# Design review: a nanobody against a Nitrososphaerota reverse transcriptase-like protein

The surface covered by the starting nanobody was mostly helical, with an exposed patch of methionine, tryptophan and proline beside a loop bearing a histidine. It belonged to a reverse transcriptase-like protein from Nitrososphaerota, of which the sequence here may be a single domain.

Target: MGLTVYIDGGAGDDPKYGFFVKENGRARCERAAGLTNMEAEYHALRLALEWLRGEGAQDEEIVVYSDSKTMVSQVNHEYGINSDELRGLAMDIWPIIGEFSSLSLRWIRRRDNPAGKMLGS

Starting nanobody: EVQLVESGGGLVQPGGSLTLSCAASGFTVSDYDMAWYRQAPGKKRELVAGIIRDGITYYMDSVKGRFTISRDNAKNSVYLQMNSLRAEDTAVYYCARASSGGGLGPQKYDSWGQGTLVTVSS

Here is the predicted structure of the unmutated complex.
Amino acid sequence: MGLTVYIDGGAGDDPKYGFFVKENGRARCERAAGLTNMEAEYHALRLALEWLRGEGAQDEEIVVYSDSKTMVSQVNHEYGINSDELRGLAMDIWPIIGEFSSLSLRWIRRRDNPAGKMLGS
Amino acid sequence: EVQLVESGGGLVQPGGSLTLSCAASGFTVSDYDMAWYRQAPGKKRELVAGIIRDGITYYMDSVKGRFTISRDNAKNSVYLQMNSLRAEDTAVYYCARASSGGGLGPQKYDSWGQGTLVTVSS
């Protein structure tokens, strides 16, 4: 059975990051105080991956959607990462991704991302 | 022709050390993301460590602090220094080169070595 996970993160007056799972409606949201927009996007991915790991989903077919084209391209090894903070997050995220047999990370338009509405962004 | 040749595997006691080498030909290692994977009997191939083009390294949790991935551009080689070895590190270790295409997991790697066996046993 496959899982479809939507993630989003943002800075602003009430910064938050989180994920939403299409198939079961599971959602989580955490405060992002002190994070840049890009850091919040990375933390959204980390949170979703840690949740998936805790659920034992390593052998499931998983697609994760993000409306951050930059983060998606950086994590997919298509773009370089110039920020020391984002490099540190990627160094934590890549090994977790490596536990999964069939996980993909794909870009979607912001208007198509239900996680954005969940966060009020 | 792209080739990756691993060496340096062997039998070692728990707590011992080994250095694995991956000699690359047909491409320049610093132009590609490179990784070490391992596969224990009855288990799927798993990521151990990676080094991307700009030099960032990353490690699976169980090897952090014990293993170090590095590359030597002059020798066109990638290394895995393995310290404080444990029985659960027993596996065939594979060197891999990532394609320029997207994707995650083992499928993003378009070239693999033949593997070198590491056995950690008293």

Every structure and outcome here was computed, so effects on binding are plausible predictions rather than measurements. Residues are numbered sequentially along each chain, not by an antibody scheme.

In the starting model, the binder's CDR2 residues Ile52, Ile56 and Tyr58 covered target Arg87, Met91, Trp94 and Pro95. Binder Asp33, Arg53 and Lys108 hydrogen-bonded to target His77, while Leu104 in CDR3 rested in a largely nonpolar patch. Each mutant was made from, and compared with, the baseline, meaning the best design up to that point.

## Serine in place of Arg53, tyrosine in place of Asp54, isoleucine in place of Tyr58

This CDR2 mutant ranked far worse than the baseline and could not be placed reliably on the target. Arg53 had hydrogen-bonded to the backbone of target His77, Asp54 had grazed target Ile81 and Arg87, and Tyr58 had lain against target Met91, Trp94 and Pro95. Losing both a long donor and an aromatic face was plausibly costly, though neither loss was isolated.

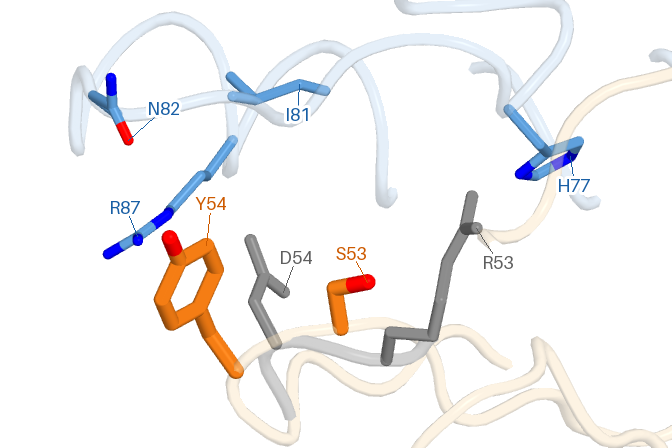
Binder Ser53 and Tyr54 are overlaid on the baseline pose near target His77, Ile81 and Arg87, with old side chains gray, new ones orange and target residues blue. Dashes in these pictures mark polar contacts in a single prediction; the description keeps to bonds found in a majority of the models.

## Histidine in place of Arg53, phenylalanine in place of Ile56

The pair ranked far worse, leaving no dependable complex to inspect. Histidine may have been too short to reach the backbone of target His77, or phenylalanine too bulky for the place Ile56 had occupied against target Arg87 and Met91.

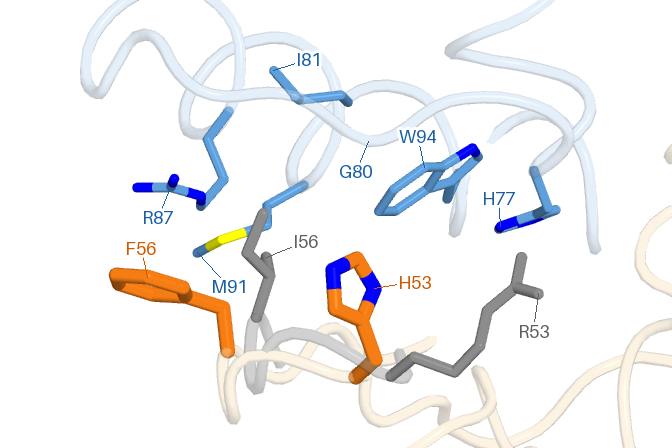
Binder His53 and Phe56 appear with target His77, Arg87, Met91 and Trp94.

## Tryptophan in place of Thr57, serine in place of Gly103

These substitutions also ranked far worse. Thr57 in CDR2 had only brushed target Met91, as Gly103 in CDR3 had brushed target Asn76. Such light contacts did not explain the drop, and the mutant's placement was uncertain.

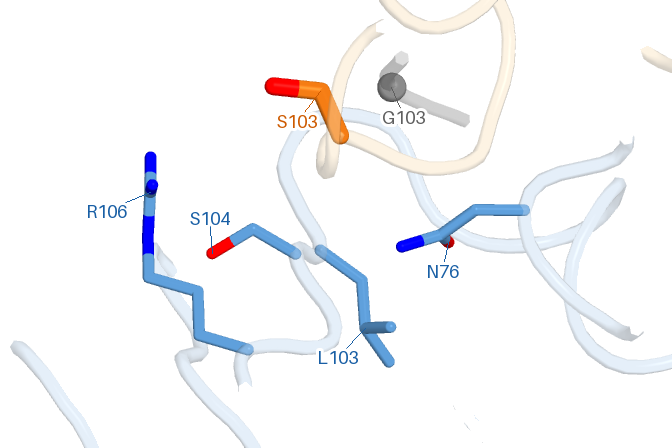
Serine in place of binder Gly103 is shown with target Asn76, Leu103 and Ser104.

## Serine in place of Gly102, glutamine in place of Leu104

This CDR3 mutant ranked worse and had no well-defined position on the target. Gly102 had lain at the fringe of target Asn76 and Glu78, whereas Leu104 had nestled among target Val75, Asn76, Ile97 and Leu105. A polar amide probably suited that greasy patch poorly, although the serine could have contributed.

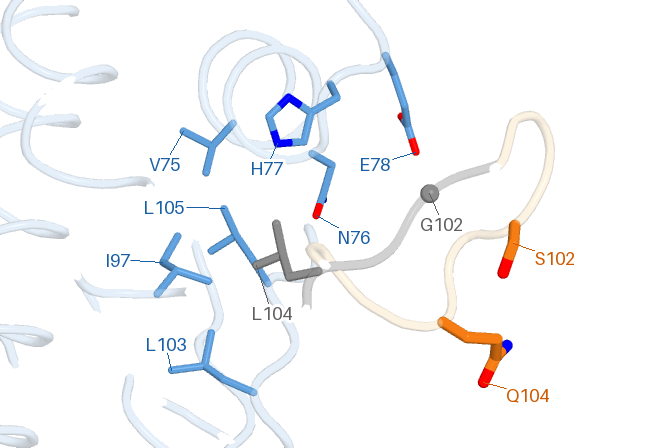
Binder Ser102 and Gln104 are overlaid on the baseline pose near target Val75, Asn76, Glu78 and Ile97.

## Glutamine in place of Asp33, glutamate in place of Asp54, glutamine in place of Ile56

Together these ranked far worse, and the model settled on no convincing arrangement. The mutant altered the CDR1 residue bonded to target His77, lengthened the marginal side chain at position 54, and put a polar group where Ile56 had met target Arg87 and Met91. Disturbed hydrogen bonding and poorer nonpolar packing were both possible causes.

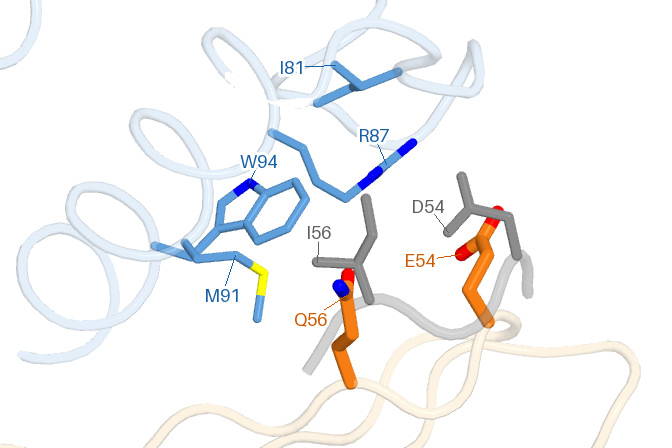
Binder Glu54 and Gln56 appear with target Ile81, Arg87, Met91 and Trp94.

## Tyrosine in place of Thr57, tryptophan in place of Tyr59, isoleucine in place of Leu104

The result was a far worse rank, with no trustworthy new contacts. Thr57 and Tyr59 had only skimmed target Met91 and Pro95, respectively, so larger rings there may have disturbed CDR2 itself. Isoleucine kept position 104 nonpolar, but its effect could not be separated.

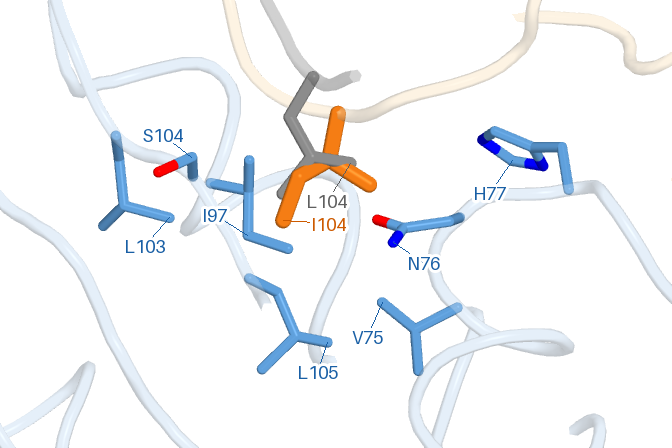
Isoleucine in place of binder Leu104 is shown with target Val75, Asn76, Ile97 and Leu105.

## Serine in place of Gly105

This single substitution ranked far worse and left the docking unresolved. Gly105 had made no lasting contact with the target, so the cause may have lain in the backbone shape that this version of CDR3 needed.

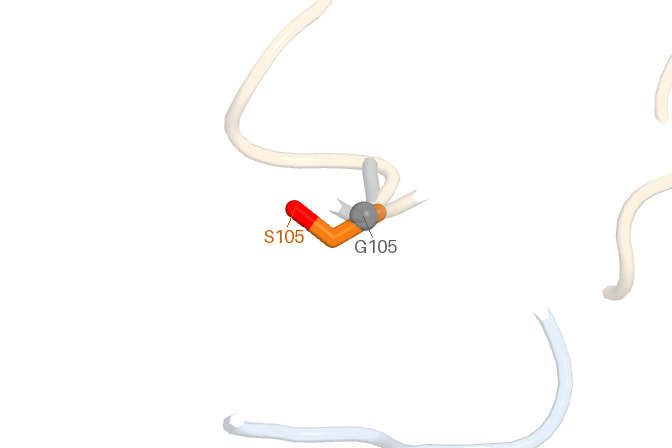
Serine in place of binder Gly105 is overlaid on the baseline pose, with no target residue near enough to draw.

## Threonine in place of Tyr58, serine in place of Gly103, histidine in place of Leu104

The triple mutant ranked far worse, and its orientation was unreliable. Threonine probably could not span target Met91, Trp94 and Pro95 as the tyrosine ring had. Histidine added polarity where leucine had met target Val75 and Ile97, and serine replaced a flexible glycine beside target Asn76. Any of the three could have mattered.

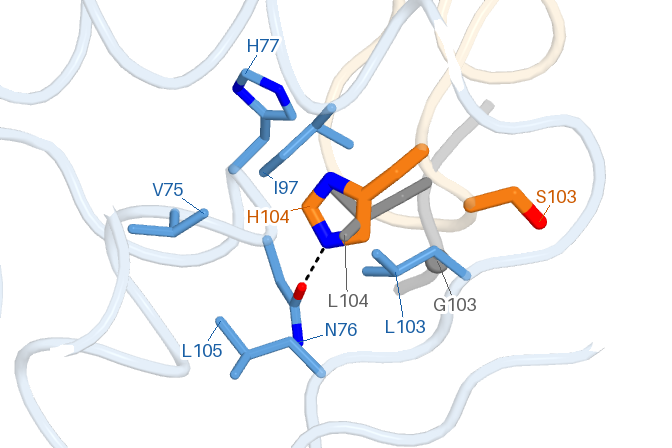
Binder Ser103 and His104 appear with target Val75, Asn76, His77 and Ile97.

## Glutamate in place of Gly103

On its own, glutamate ranked far worse and yielded no credible complex. Since Gly103 had scarcely met target Asn76, its value probably lay in its small size or backbone freedom, a reading consistent with both mutants that carried serine there.

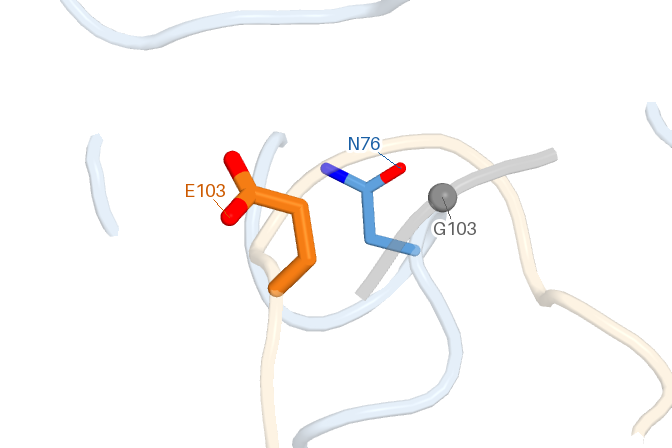
Glutamate in place of binder Gly103 is overlaid on the baseline pose beside target Asn76.

## Isoleucine in place of Leu104, arginine in place of Pro106

This mutant ranked better, and both substitutions entered the baseline. Ile104 kept leucine's contacts with target Asn76, Ile97 and Leu105, gave up target Val75, and added packing and a backbone-to-backbone hydrogen bond with target Leu103. Where proline had made no stable contact, Arg106 bonded through its main chain to that of target Phe100 and leaned on target Ser101.

Binder Gln107 gained a similar bond to target Ser101, while binder Leu47 and Ile52 picked up target Pro95 and His77, respectively. CDR3 now ran along a target loop and the strand following it. Removing proline, which restricts the backbone and lacks an amide hydrogen, may have favored this pairing, but the gain belonged to the two substitutions together.

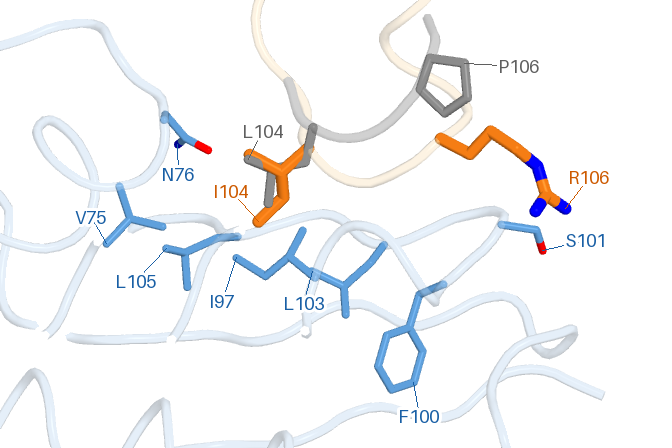
Binder Ile104 and Arg106 appear with target Ile97, Phe100, Ser101 and Leu103.

## Glycine in place of Ile104, proline in place of Arg106

The pair ranked about the same as the baseline and was not kept. Gly104 lost the side-chain packing but held the backbone bond to target Leu103, and Pro106 only grazed target Ser101. Binder Arg53 and Gln107 lost their bonds to the backbones of target His77 and Ser101, and binder Leu47 left target Gly98.

In apparent compensation, binder Gly105 took over the backbone bond to target Phe100, and binder Asp33 bonded to target His77. A glycine-rich loop seemed able to pair with the target in another way.

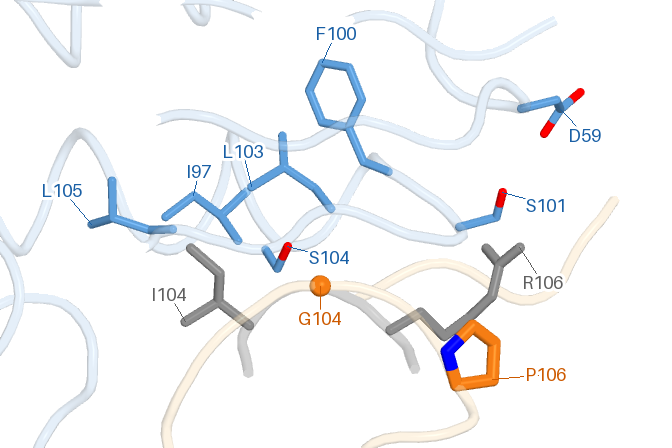
Binder Gly104 and Pro106 appear with target Ile97, Phe100, Ser101 and Leu103.

## Serine in place of Arg53, phenylalanine in place of Tyr58

A far worse rank followed, without a secure placement. Phenylalanine retained the ring that had covered target Met91, Trp94 and Pro95, while serine lacked arginine's reach toward target His77. All three mutants lacking Arg53 had fared badly, which cast suspicion on that loss without excluding a role for the tyrosine hydroxyl.

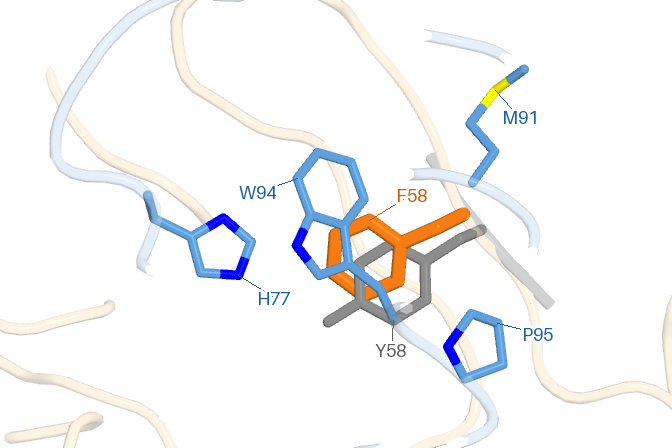
Phenylalanine in place of binder Tyr58 is shown with target His77, Met91, Trp94 and Pro95.

## Asparagine in place of Gln107

The shorter amide ranked better and was carried forward. Asn107 preserved the backbone bond to target Ser101 and the packing against target Ser101 and Ser102, but lost glutamine's bond to the backbone of target Leu103. Elsewhere, binder Asp33 regained its bond to target His77. A compact polar group may have fitted the two serines more easily, though the local contacts did not clearly explain the gain.

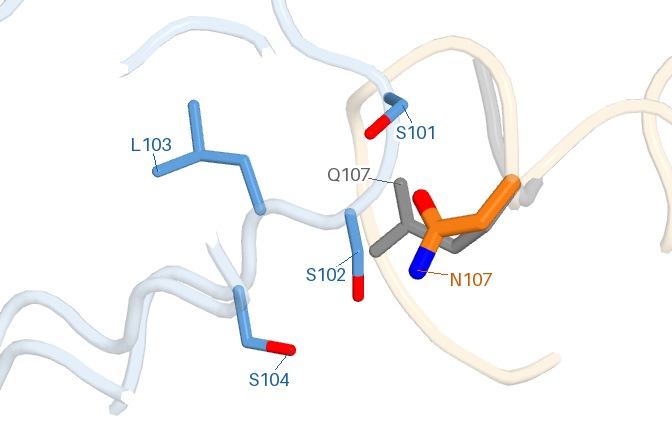
Asparagine in place of binder Gln107 is shown with target Ser101, Ser102 and Leu103.

## Arginine in place of Ala98, serine in place of Gly105, glycine in place of Lys108

This combination ranked better and became the baseline. Arg98 hydrogen-bonded to target His77, which alanine had not reached. Lys108 had by then been only lightly touching that histidine, and Gly108 made no persistent contact. Ser105 turned glycine's glancing contacts into packing against target Phe100 and Leu103 and hydrogen bonds to the backbones of target Ser101 and Leu103. Binder Ile104 gained target Val75 while losing its packing and bond with target Leu103.

The same serine had ranked far worse in the starting design. It probably became acceptable because CDR3 now lay near backbone partners for its hydroxyl, although the accompanying substitutions may also have accommodated it.

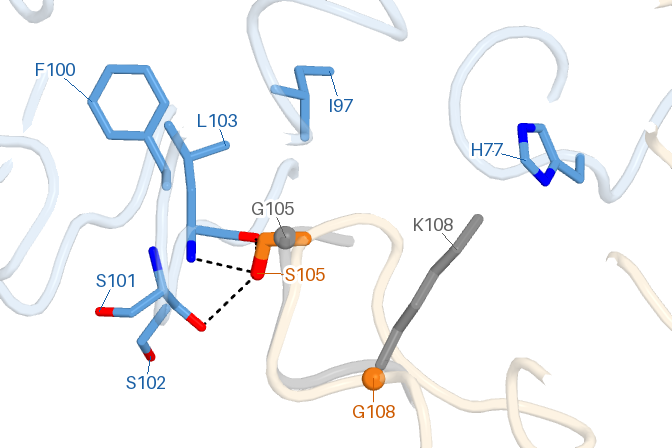
Binder Ser105 and Gly108 appear with target His77, Phe100, Ser101 and Leu103.

## Proline in place of Arg106

Restoring proline alone ranked far worse. In this baseline, Arg106 had formed a salt bridge with target Asp59 as well as the backbone bond with target Phe100. Proline still lay against target Phe100 and Ser101 but made neither polar interaction, and binder Ser105 lost its packing against target Phe100.

The missing charge and amide hydrogen were likely causes. The earlier mutant that tolerated proline had glycines at 104 and 105, which may have allowed a rearrangement unavailable here.

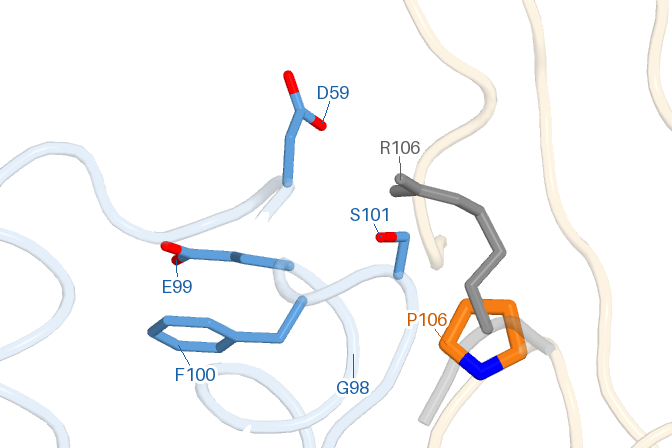
Proline in place of binder Arg106 is shown with target Asp59, Phe100 and Ser101.

## Phenylalanine in place of Ile104, proline in place of Arg106

This mutant ranked far worse, with no reliable docking. Proline again removed the arginine that had engaged target Asp59 and Phe100. Phenylalanine may also have crowded isoleucine's site among target Val75, Asn76, His77 and Ile97, but proline alone had sufficed for a large drop.

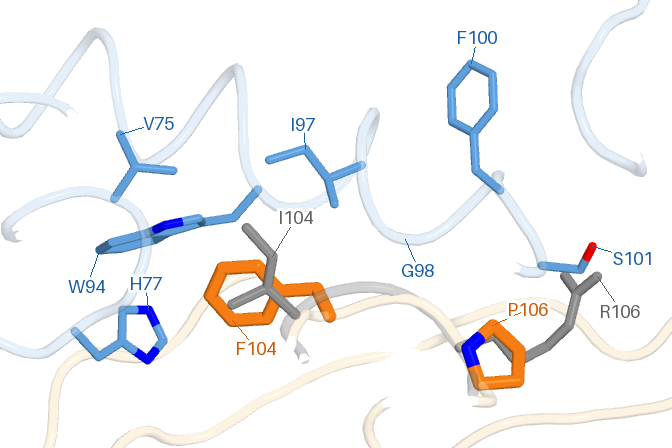
Binder Phe104 and Pro106 appear with target Val75, His77, Ile97 and Phe100.

## Lysine in place of Arg98, proline in place of Arg106

Against the baseline, these ranked far worse. Lys98 bonded to the backbone of target Asn76 instead of to target His77, and Pro106 again kept only packing contacts. Binder Ser105 lost its contact with target Phe100 and its bond to target Ser101, against which binder Asn107 also stopped packing. With proline present, the effect of lysine remained unclear.

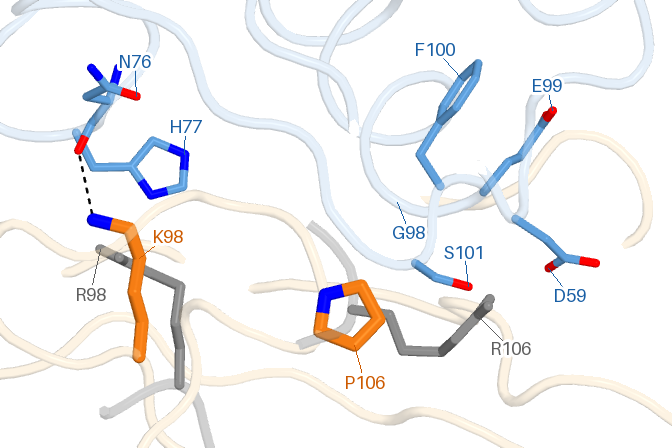
Binder Lys98 and Pro106 appear with target Asp59, Asn76, His77 and Phe100.

## The final design and what the predictions favored

The best design carried arginine in place of Ala98, isoleucine in place of Leu104, serine in place of Gly105, arginine in place of Pro106, asparagine in place of Gln107 and glycine in place of Lys108, all in CDR3. It ranked far better than the start, and its interface was predicted with confidence.

Final nanobody: EVQLVESGGGLVQPGGSLTLSCAASGFTVSDYDMAWYRQAPGKKRELVAGIIRDGITYYMDSVKGRFTISRDNAKNSVYLQMNSLRAEDTAVYYCARRSSGGGISRNGYDSWGQGTLVTVSS

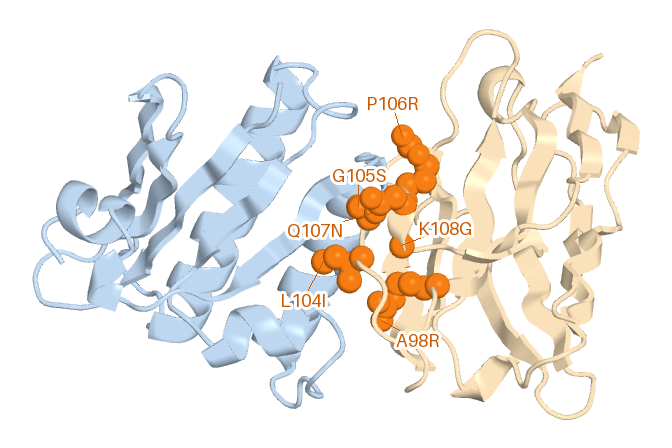
The final complex shows the target in pale blue and the binder in pale orange, with side chains that differ from the start as orange spheres.

On the helical face, the predictions favored keeping nonpolar and aromatic side chains, binder Leu47, Ile52, Ile56 and Tyr58, over target Met91, Trp94, Pro95 and Gly98. Target His77 took hydrogen bonds from binder Asp33, Arg53 and Arg98, and framework Lys44 and Lys64 formed salt bridges with target Asp59 and Asp92. Every mutant that altered CDR2 ranked far worse, although each carried several substitutions.

Along target Phe100 to Leu103, the predictions favored a CDR3 able to pair with the backbone. The best arrangement had an aliphatic residue at binder position 104, a small hydroxyl at 105, arginine at 106 within reach of target Asp59, and a short amide at 107. They disfavored replacing binder Gly103, putting proline at 106 in the final loop and, less certainly, placing polar or aromatic side chains at 104. Preferences at 105 and 106 depended on the rest of CDR3, so these positions were best judged together with their neighbors.